Researcher: The target is a MafI family immunity protein from Bifidobacterium.

Target sequence: MTLEELTTLAKRCLEVVKNVDEDIEDYVSDDLTAGEPEYAIASMLDVAYSHPELYARFPDEVYELAKDSDYPVIHRYLDLLEKNRAR

Starting nanobody, numbered sequentially along its chain: EVQLVESGGGLVQPGGSLRLSCAASGFTFSLNTMGWFRQAPGQEREFVALISLRSGKTDYSDSAKGRFTISRDNAKNTVYLQMNSLKPEDTGVYFCAASETSYLNPHPEMMAYWGQGTQVTVSS

Predicted structure:
């Protein structure tokens, strides 16, 4: 995925987590401004650790990136995504 | 390869101070969160303090607030924990840890990298 496509995906993910953590919008904004959308997505997957029902609400593209070893920061969340997506 | 190397542990009397250091290598320092966890014998690893290496934002456990200060030196790839007013219940192995993100998540399961630990003993 291009940087632009990853940034768009990160903004879509924000809709999943923005109401459960007061700080996540600031962390995501910092990462996107720095050109690091992969890290922004990972930070949102981090927030979901305390809210595991949210893993099923992430866009399908996040599951595809988590299966892709070319995205190691997201790949480390694959087990959490798979464990919790049936909810 | 990411490596975290702690130093600065030791034996100190109650009310004393120690400064722990954690030198990091093998990742982009400004994209991560680093911090400290501790473990007493027979206990689970316990969150102590975190710092975002990008923003400098910090978080502390209730037991650390007001006594411990986490800080960073990005030029040296090093994070510090200044521990003041030490108590016997602060005794344990202090582990440096790092996550893959700038988000301050205190759950040990979210830390991607761990140091070997440094012993802190507070006893008369």
């Amino acid at each position: 995925m291009t940087l632009e496509e990853l940034t768009t995906l990160a903004k879509r993910c924000l809709e999943v987590v923005k109401n459960v953590d007061e700080d996540i919008e600031d962390y995501v904004s910092d990462d996107l401004t720095a050109g690091e959308p992969e890290y922004a997505i990972a930070s949102m997957l981090d927030v979901a650790y305390s809210h595991p029902e949210l893993y099923a609400r992430f866009p399908d593209e996040v599951y595809e990136l988590a299966k892709d070893s070319d995205y190691p920061v997201i790949h480390r969340y694959l087990d959490l995504l798979e464990k919790n997506r049936a909810r | 390869e990411v490596q975290l190397v702690e130093s600065g542990g030791g034996l100190v009397q109650p009310g004393g101070s120690l400064r722990l250091s954690c030198a990091a290598s093998g990742f982009t320092f400004s994209l991560n969160t680093m911090g400290w966890f501790r473990q007493a014998p027979g206990q689970e690893r316990e969150f102590v303090a975190l710092i975002s290496l990008r923003s400098g934002k910090t978080d502390y456990s209730d037991s650390a607030k007001g006594r411990f200060t986490i800080s960073r030196d990005n030029a040296k790839n090093t994070v510090y924990l200044q521990m003041n007013s030490l108590k016997p219940e602060d005794t344990g192995v202090y582990f440096c840890a790092a996550s893959e993100t700038s988000y301050l998540n205190p759950h040990p399961e979210m830390m991607a990298y761990w140091g070997q630990g440094t012993q802190v003993t507070v006893s008369s």

Where is the site?

Modeller: On a mostly helical surface rich in aspartates and tyrosines. Every structure and effect on binding here is computed from a predicted interface, not measured.

Researcher: The first trial puts glutamine in place of Thr101 and aspartate in place of Asn105, in the binder's CDR3. Both originals hydrogen-bond to target Asp46, and the threonine also rests against Ala42 and Ser43. How does the variant stack up against the start?

Modeller: Far behind in predicted binding. No reliable pose emerges, so contacts cannot explain why.

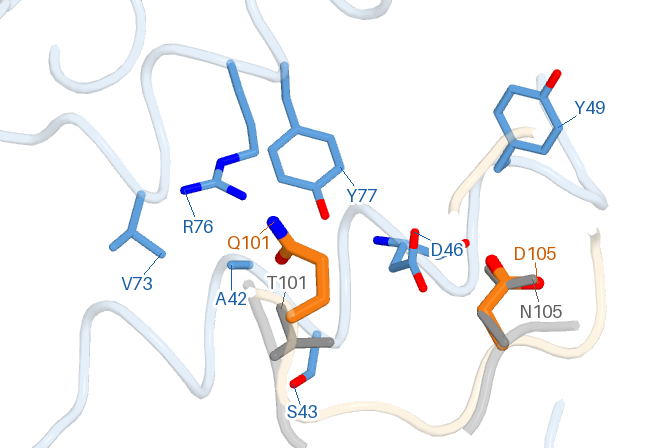
Glutamine 101 and aspartate 105 near target Asp46, with old side chains gray, new ones orange and target residues blue. These views use one predicted model apiece and draw its polar contacts as dashes; the text goes by what most predictions agree on, which may be fewer bonds.

Researcher: Next come asparagine in place of CDR2's Ser52, which lacks steady contacts, and glutamine in place of CDR3's Glu100, which touches target Arg76. Is that neutral?

Modeller: No, it is predicted to help greatly, and becomes the incumbent, the best so far and the base for further edits. Asn52 meets target Tyr27, Gln100 meets Val73, and binder Ser30 and Arg54 gain bonds to target Glu36. The wider network probably helps, though neither edit earns separate credit.

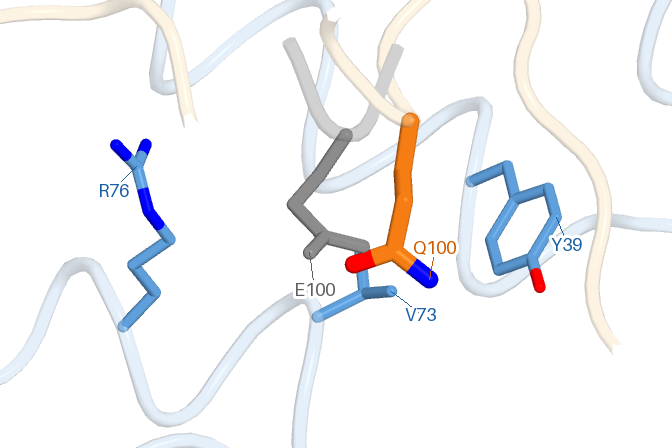
Glutamine in place of Glu100, near target Tyr39, Val73 and Arg76.

Researcher: Evaluate valine in place of that Asn52, against target Tyr27, with isoleucine in place of CDR1's Asn32, which grazes target Asp31, Glu36 and Tyr39. Better, worse or equivalent?

Modeller: A much worse predicted binder. Val52 only brushes Tyr27, Ile32 has no steady partner, and both bonds to Glu36 disappear. Hydrophobic side chains may suit this polar patch poorly.

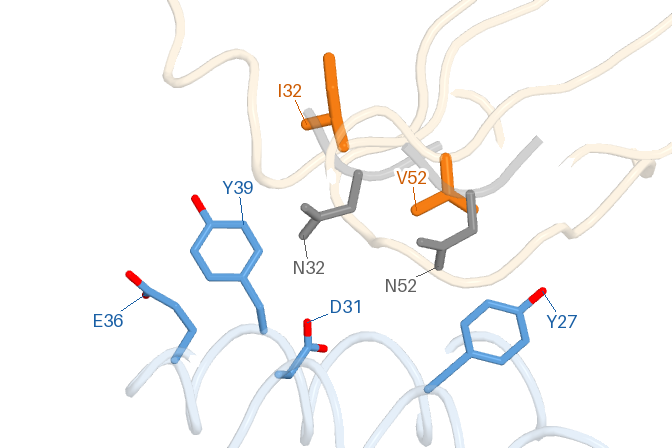
Valine 52 and isoleucine 32 near target Tyr27 and Glu36.

Researcher: CDR2's Arg54 forms salt bridges with target Asp31 and Glu36. Does tyrosine in its place leave binding intact?

Modeller: No, modelled binding suffers badly. Tyrosine merely skims target Ala34, suggesting that this acidic pair needs a positive partner.

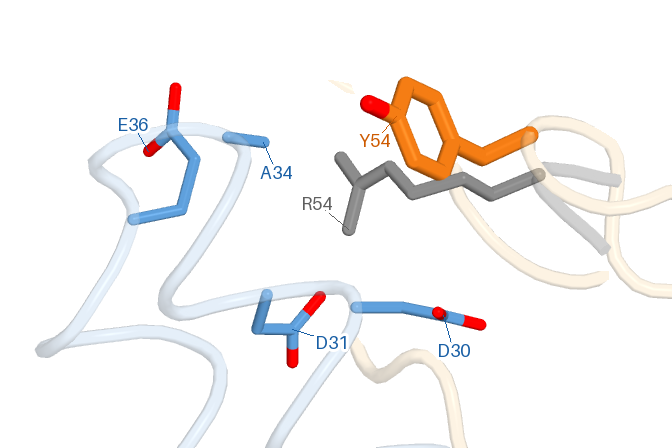
Tyrosine in place of Arg54, near target Asp31, Ala34 and Glu36.

Researcher: CDR3's Ser102 touches target Tyr27 and hydrogen-bonds to Asp31 and Ser43, while binder Asn105 holds target Asp46. Do phenylalanine in place of Ser102 and histidine in place of Asn105 improve binding?

Modeller: No, predicted binding is far worse. The rings may crowd the interface, but without a dependable pose that is conjecture.

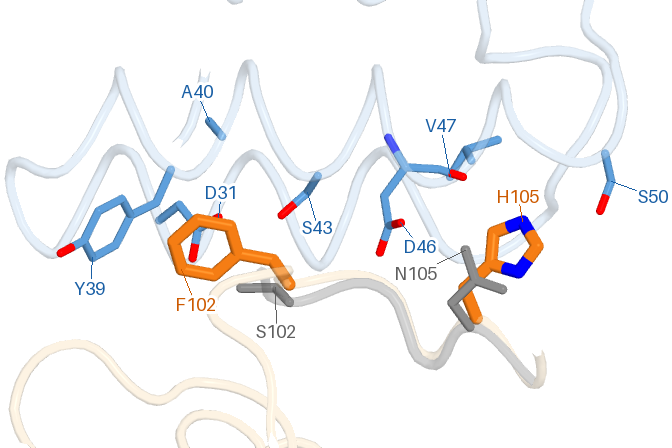
Phenylalanine 102 and histidine 105, laid onto the incumbent's pose near target Asp31 and Asp46.

Researcher: Take aspartate in place of Thr101, which bonds to target Asp46, and lysine in place of CDR3's Ala112, which grazes target Arg76. How does that stack up?

Modeller: Far behind the incumbent in predicted binding. Asp101 trades threonine's contacts for a salt bridge with Arg76, and Lys112 finds no steady partner. Both may face like-charge repulsion, from Asp46 and Arg76 respectively.

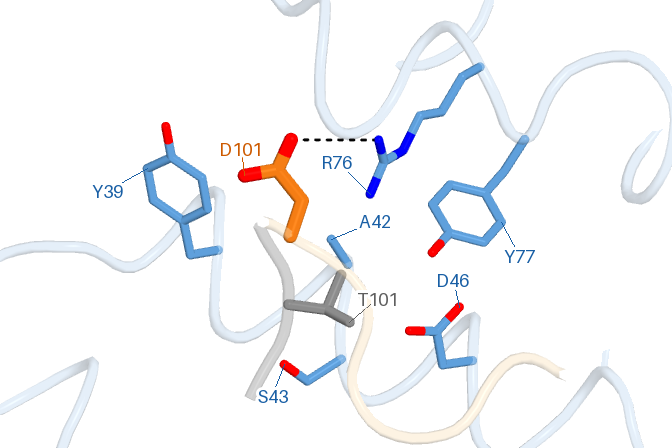
Aspartate in place of Thr101, near target Asp46 and Arg76.

Researcher: Binder Ser102 rests against target Tyr27 and bonds to Asp31 and Ser43. Is valine in its place, alone, a neutral edit?

Modeller: No, it is predicted to be strongly detrimental. Valine keeps the packing against target Tyr27 and its backbone bond to Ser43, but loses the bond to Asp31. Serine's hydroxyl probably matters.

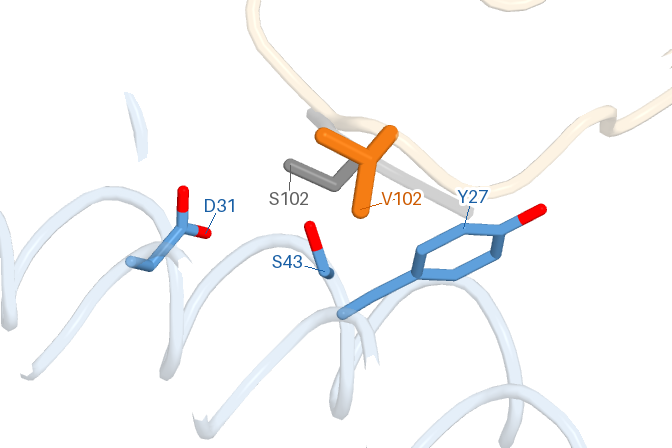
Valine in place of Ser102, near target Tyr27, Asp31 and Ser43.

Researcher: Evaluate glycine in place of that Ser102, with leucine in place of CDR3's Met111, whose backbone bonds to target Arg76.

Modeller: A much worse binder, as modelled. Glycine retains only its backbone bond to target Ser43, and leucine just brushes Arg76. Either loss could contribute.

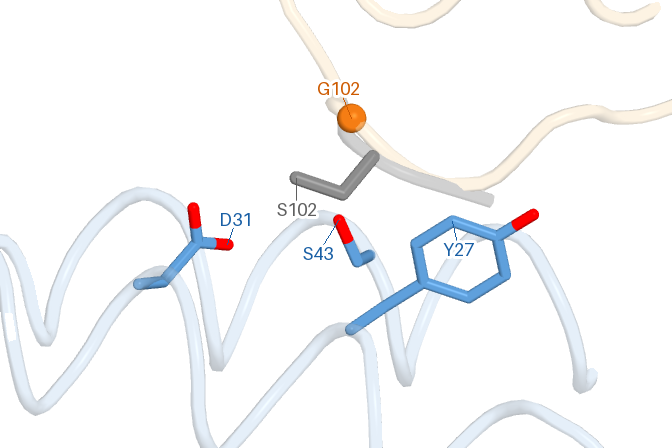
Glycine in place of Ser102, near target Tyr27, Asp31 and Ser43.

Researcher: In CDR2, Ser55 grazes target Tyr27 and Asp30, while Lys57 touches target Tyr27 and pairs with Asp23. Do arginine in place of Ser55 and serine in place of Lys57 leave binding intact?

Modeller: Yes, and predicted binding improves, making this the incumbent. Arg55 lies against target Asp26 and Tyr27 and forms a salt bridge with Asp30; Ser57 still touches Tyr27. The positive charge may be better placed at 55.

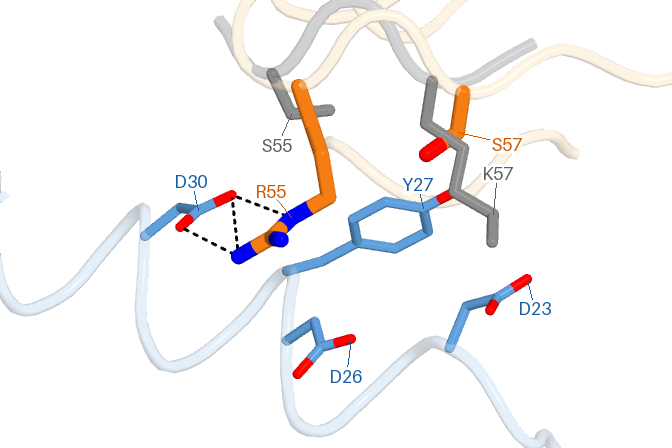
Arginine 55 and serine 57 near target Asp23, Tyr27 and Asp30.

Researcher: Does binding rise with tyrosine in place of Ser102, bonded to target Asp31 and Ser43, and proline in place of CDR3's Met110, which contacts target Tyr49 and Tyr77?

Modeller: No, it is expected to fall sharply. Tyr102 bonds to Asp31 but loses Ser43, and proline loses Tyr77. Extra bulk or reduced packing could be responsible.

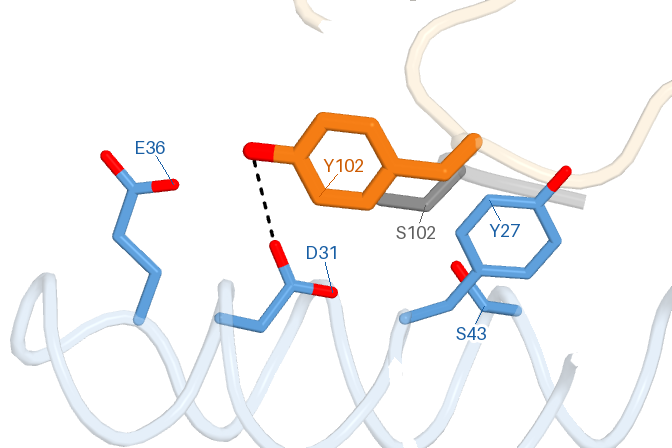
Tyrosine in place of Ser102, near target Tyr27, Asp31 and Ser43.

Researcher: Now histidine in place of CDR1's Ser30, which skims target Tyr39, and tyrosine in place of Gln100, which touches target Val73. Where does that stand?

Modeller: Behind the incumbent, by prediction. Both rings reach Tyr39, and Tyr100 keeps Val73 and bonds to target Arg76. These added contacts don't explain the decline.

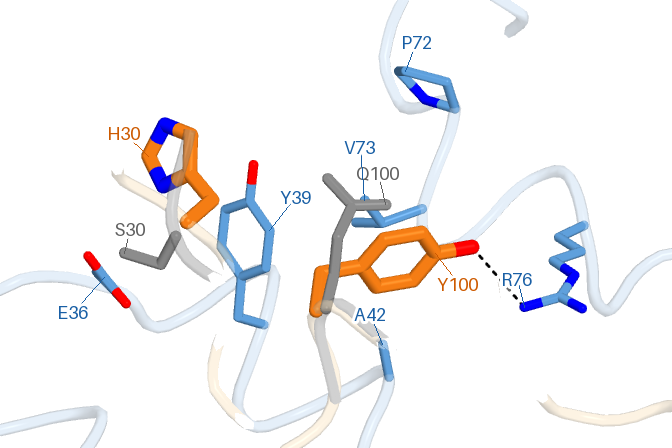
Tyrosine 100 and histidine 30 near target Tyr39, Val73 and Arg76.

Researcher: Is it neutral to put aspartate in place of Arg54, paired with target Asp31 and Glu36, and asparagine in place of Thr101, against target Ala42, Ser43 and Asp46?

Modeller: No, the predicted harm is large. Asn101 bonds to target Asp46 and Tyr77, but Asp54 has no lasting contact. Reversing the charge beside acids is a likely cause, though not isolated here.

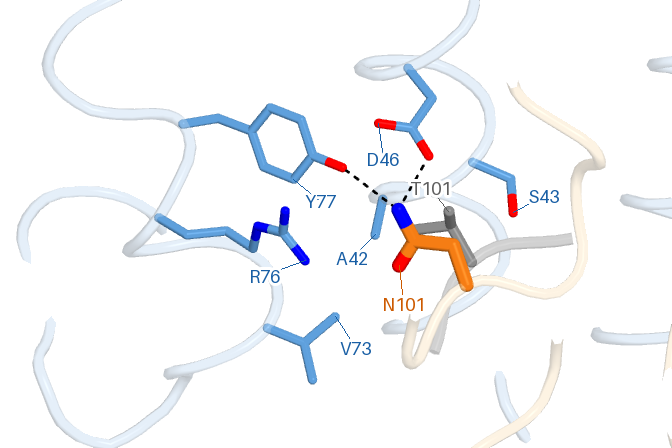
Asparagine in place of Thr101, near target Asp46 and Tyr77.

Researcher: Evaluate proline in place of Ala112, which hardly reaches target Arg76.

Modeller: A better predicted binder, and the new incumbent. Proline settles against Arg76, while binder Ser102 gains another bond to target Ser43. The ring may add packing and steady CDR3.

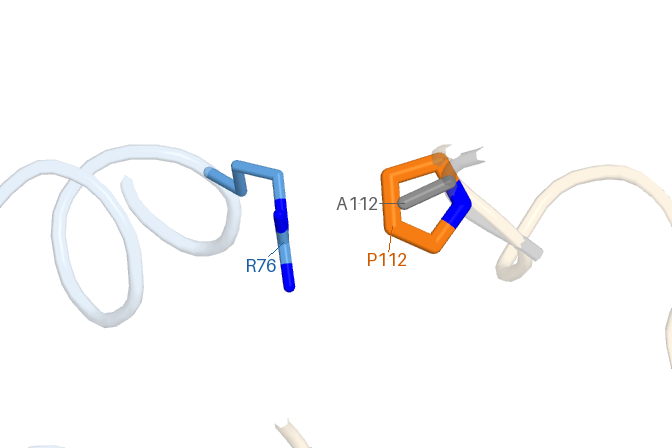
Proline in place of Ala112, near target Arg76.

Researcher: Binder Arg55 touches target Asp26 and Tyr27 and pairs with Asp30. Does tyrosine in its place preserve binding?

Modeller: No, computed binding drops steeply. Tyrosine touches the same residues and hydrogen-bonds to Asp26, but the salt bridge goes, as do binder Asn105's bonds to target Asp46. Packing apparently cannot replace charge here.

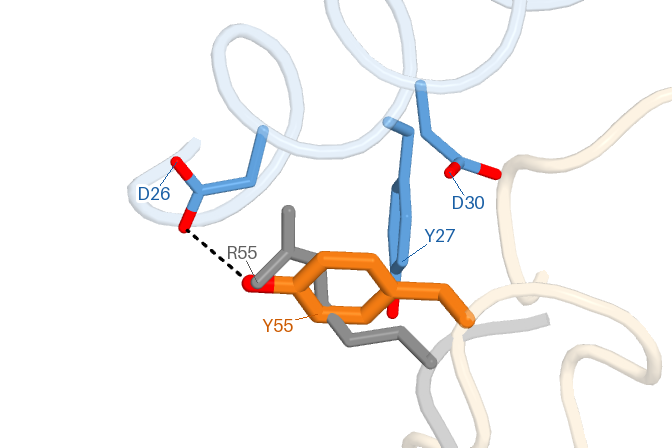
Tyrosine in place of Arg55, near target Asp26, Tyr27 and Asp30.

Researcher: Does it help to put arginine in place of Ser57, now bonded to target Tyr27, and glycine in place of Ser102, bonded to target Asp31 and Ser43?

Modeller: No, predicted binding is worse. Arg57 gains salt bridges with target Asp23 and Asp26, but glycine keeps only its backbone bond to Ser43. Losing the hydroxyl at 102 may outweigh the gain.

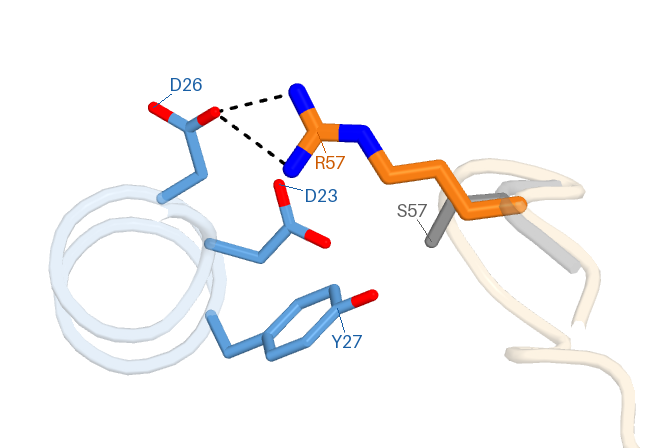
Arginine in place of Ser57, near target Asp23, Asp26 and Tyr27.

Researcher: Binder Asn105 bonds to both backbone and side chain of target Asp46. How does arginine in its place stack up?

Modeller: Far behind in predicted binding. Arginine makes no steady contact despite the nearby acids, so asparagine's short, polar fit probably matters more than charge.

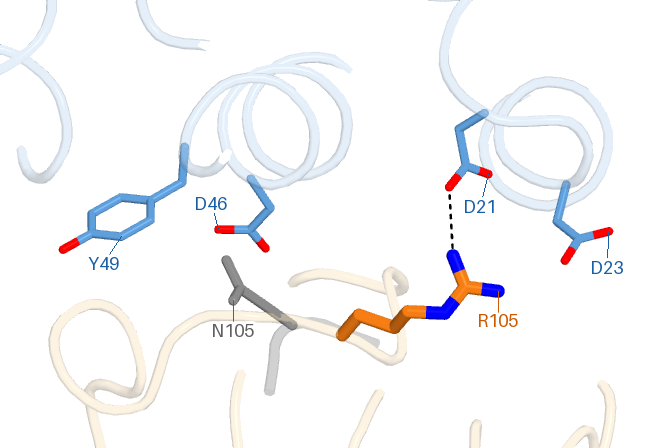
Arginine in place of Asn105, near target Asp21, Asp46 and Tyr49.

Researcher: Which design is best overall?

Modeller: The incumbent carrying Asn52, Arg55, Ser57, Gln100 and Pro112, predicted to bind far better than the start: EVQLVESGGGLVQPGGSLRLSCAASGFTFSLNTMGWFRQAPGQEREFVALINLRRGSTDYSDSAKGRFTISRDNAKNTVYLQMNSLKPEDTGVYFCAASQTSYLNPHPEMMPYWGQGTQVTVSS

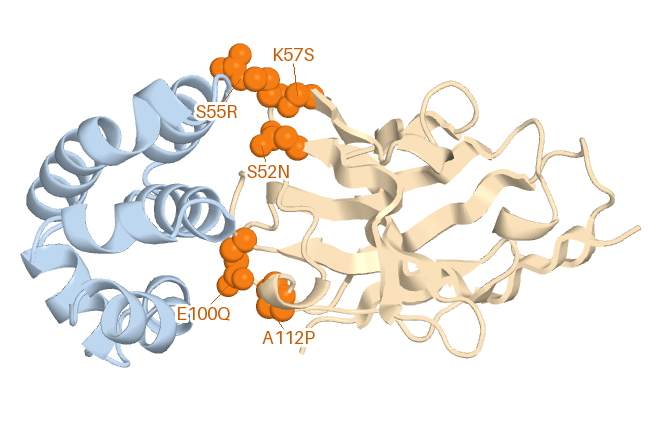
The final complex, target pale blue and binder pale orange, with changed side chains as orange spheres.

Researcher: What does this target want from a binder?

Modeller: The predictions favor arginines at binder positions 54 and 55, facing target Asp30, Asp31 and Glu36. In CDR3 they favor small polar side chains: Ser102 for target Asp31 and Ser43, and Thr101 and Asn105 for target Asp46. Proline at 112 suits target Arg76. Binder Asn52 and Ser57 meet target Tyr27, and Gln100 meets target Tyr39, Val73 and Arg76, though these three, like Thr101, are judged only through paired edits.

The predictions argue against removing the positive charge at 54 or 55, replacing the serine at 102, or lengthening 105. Extra contacts alone do not assure better predicted binding.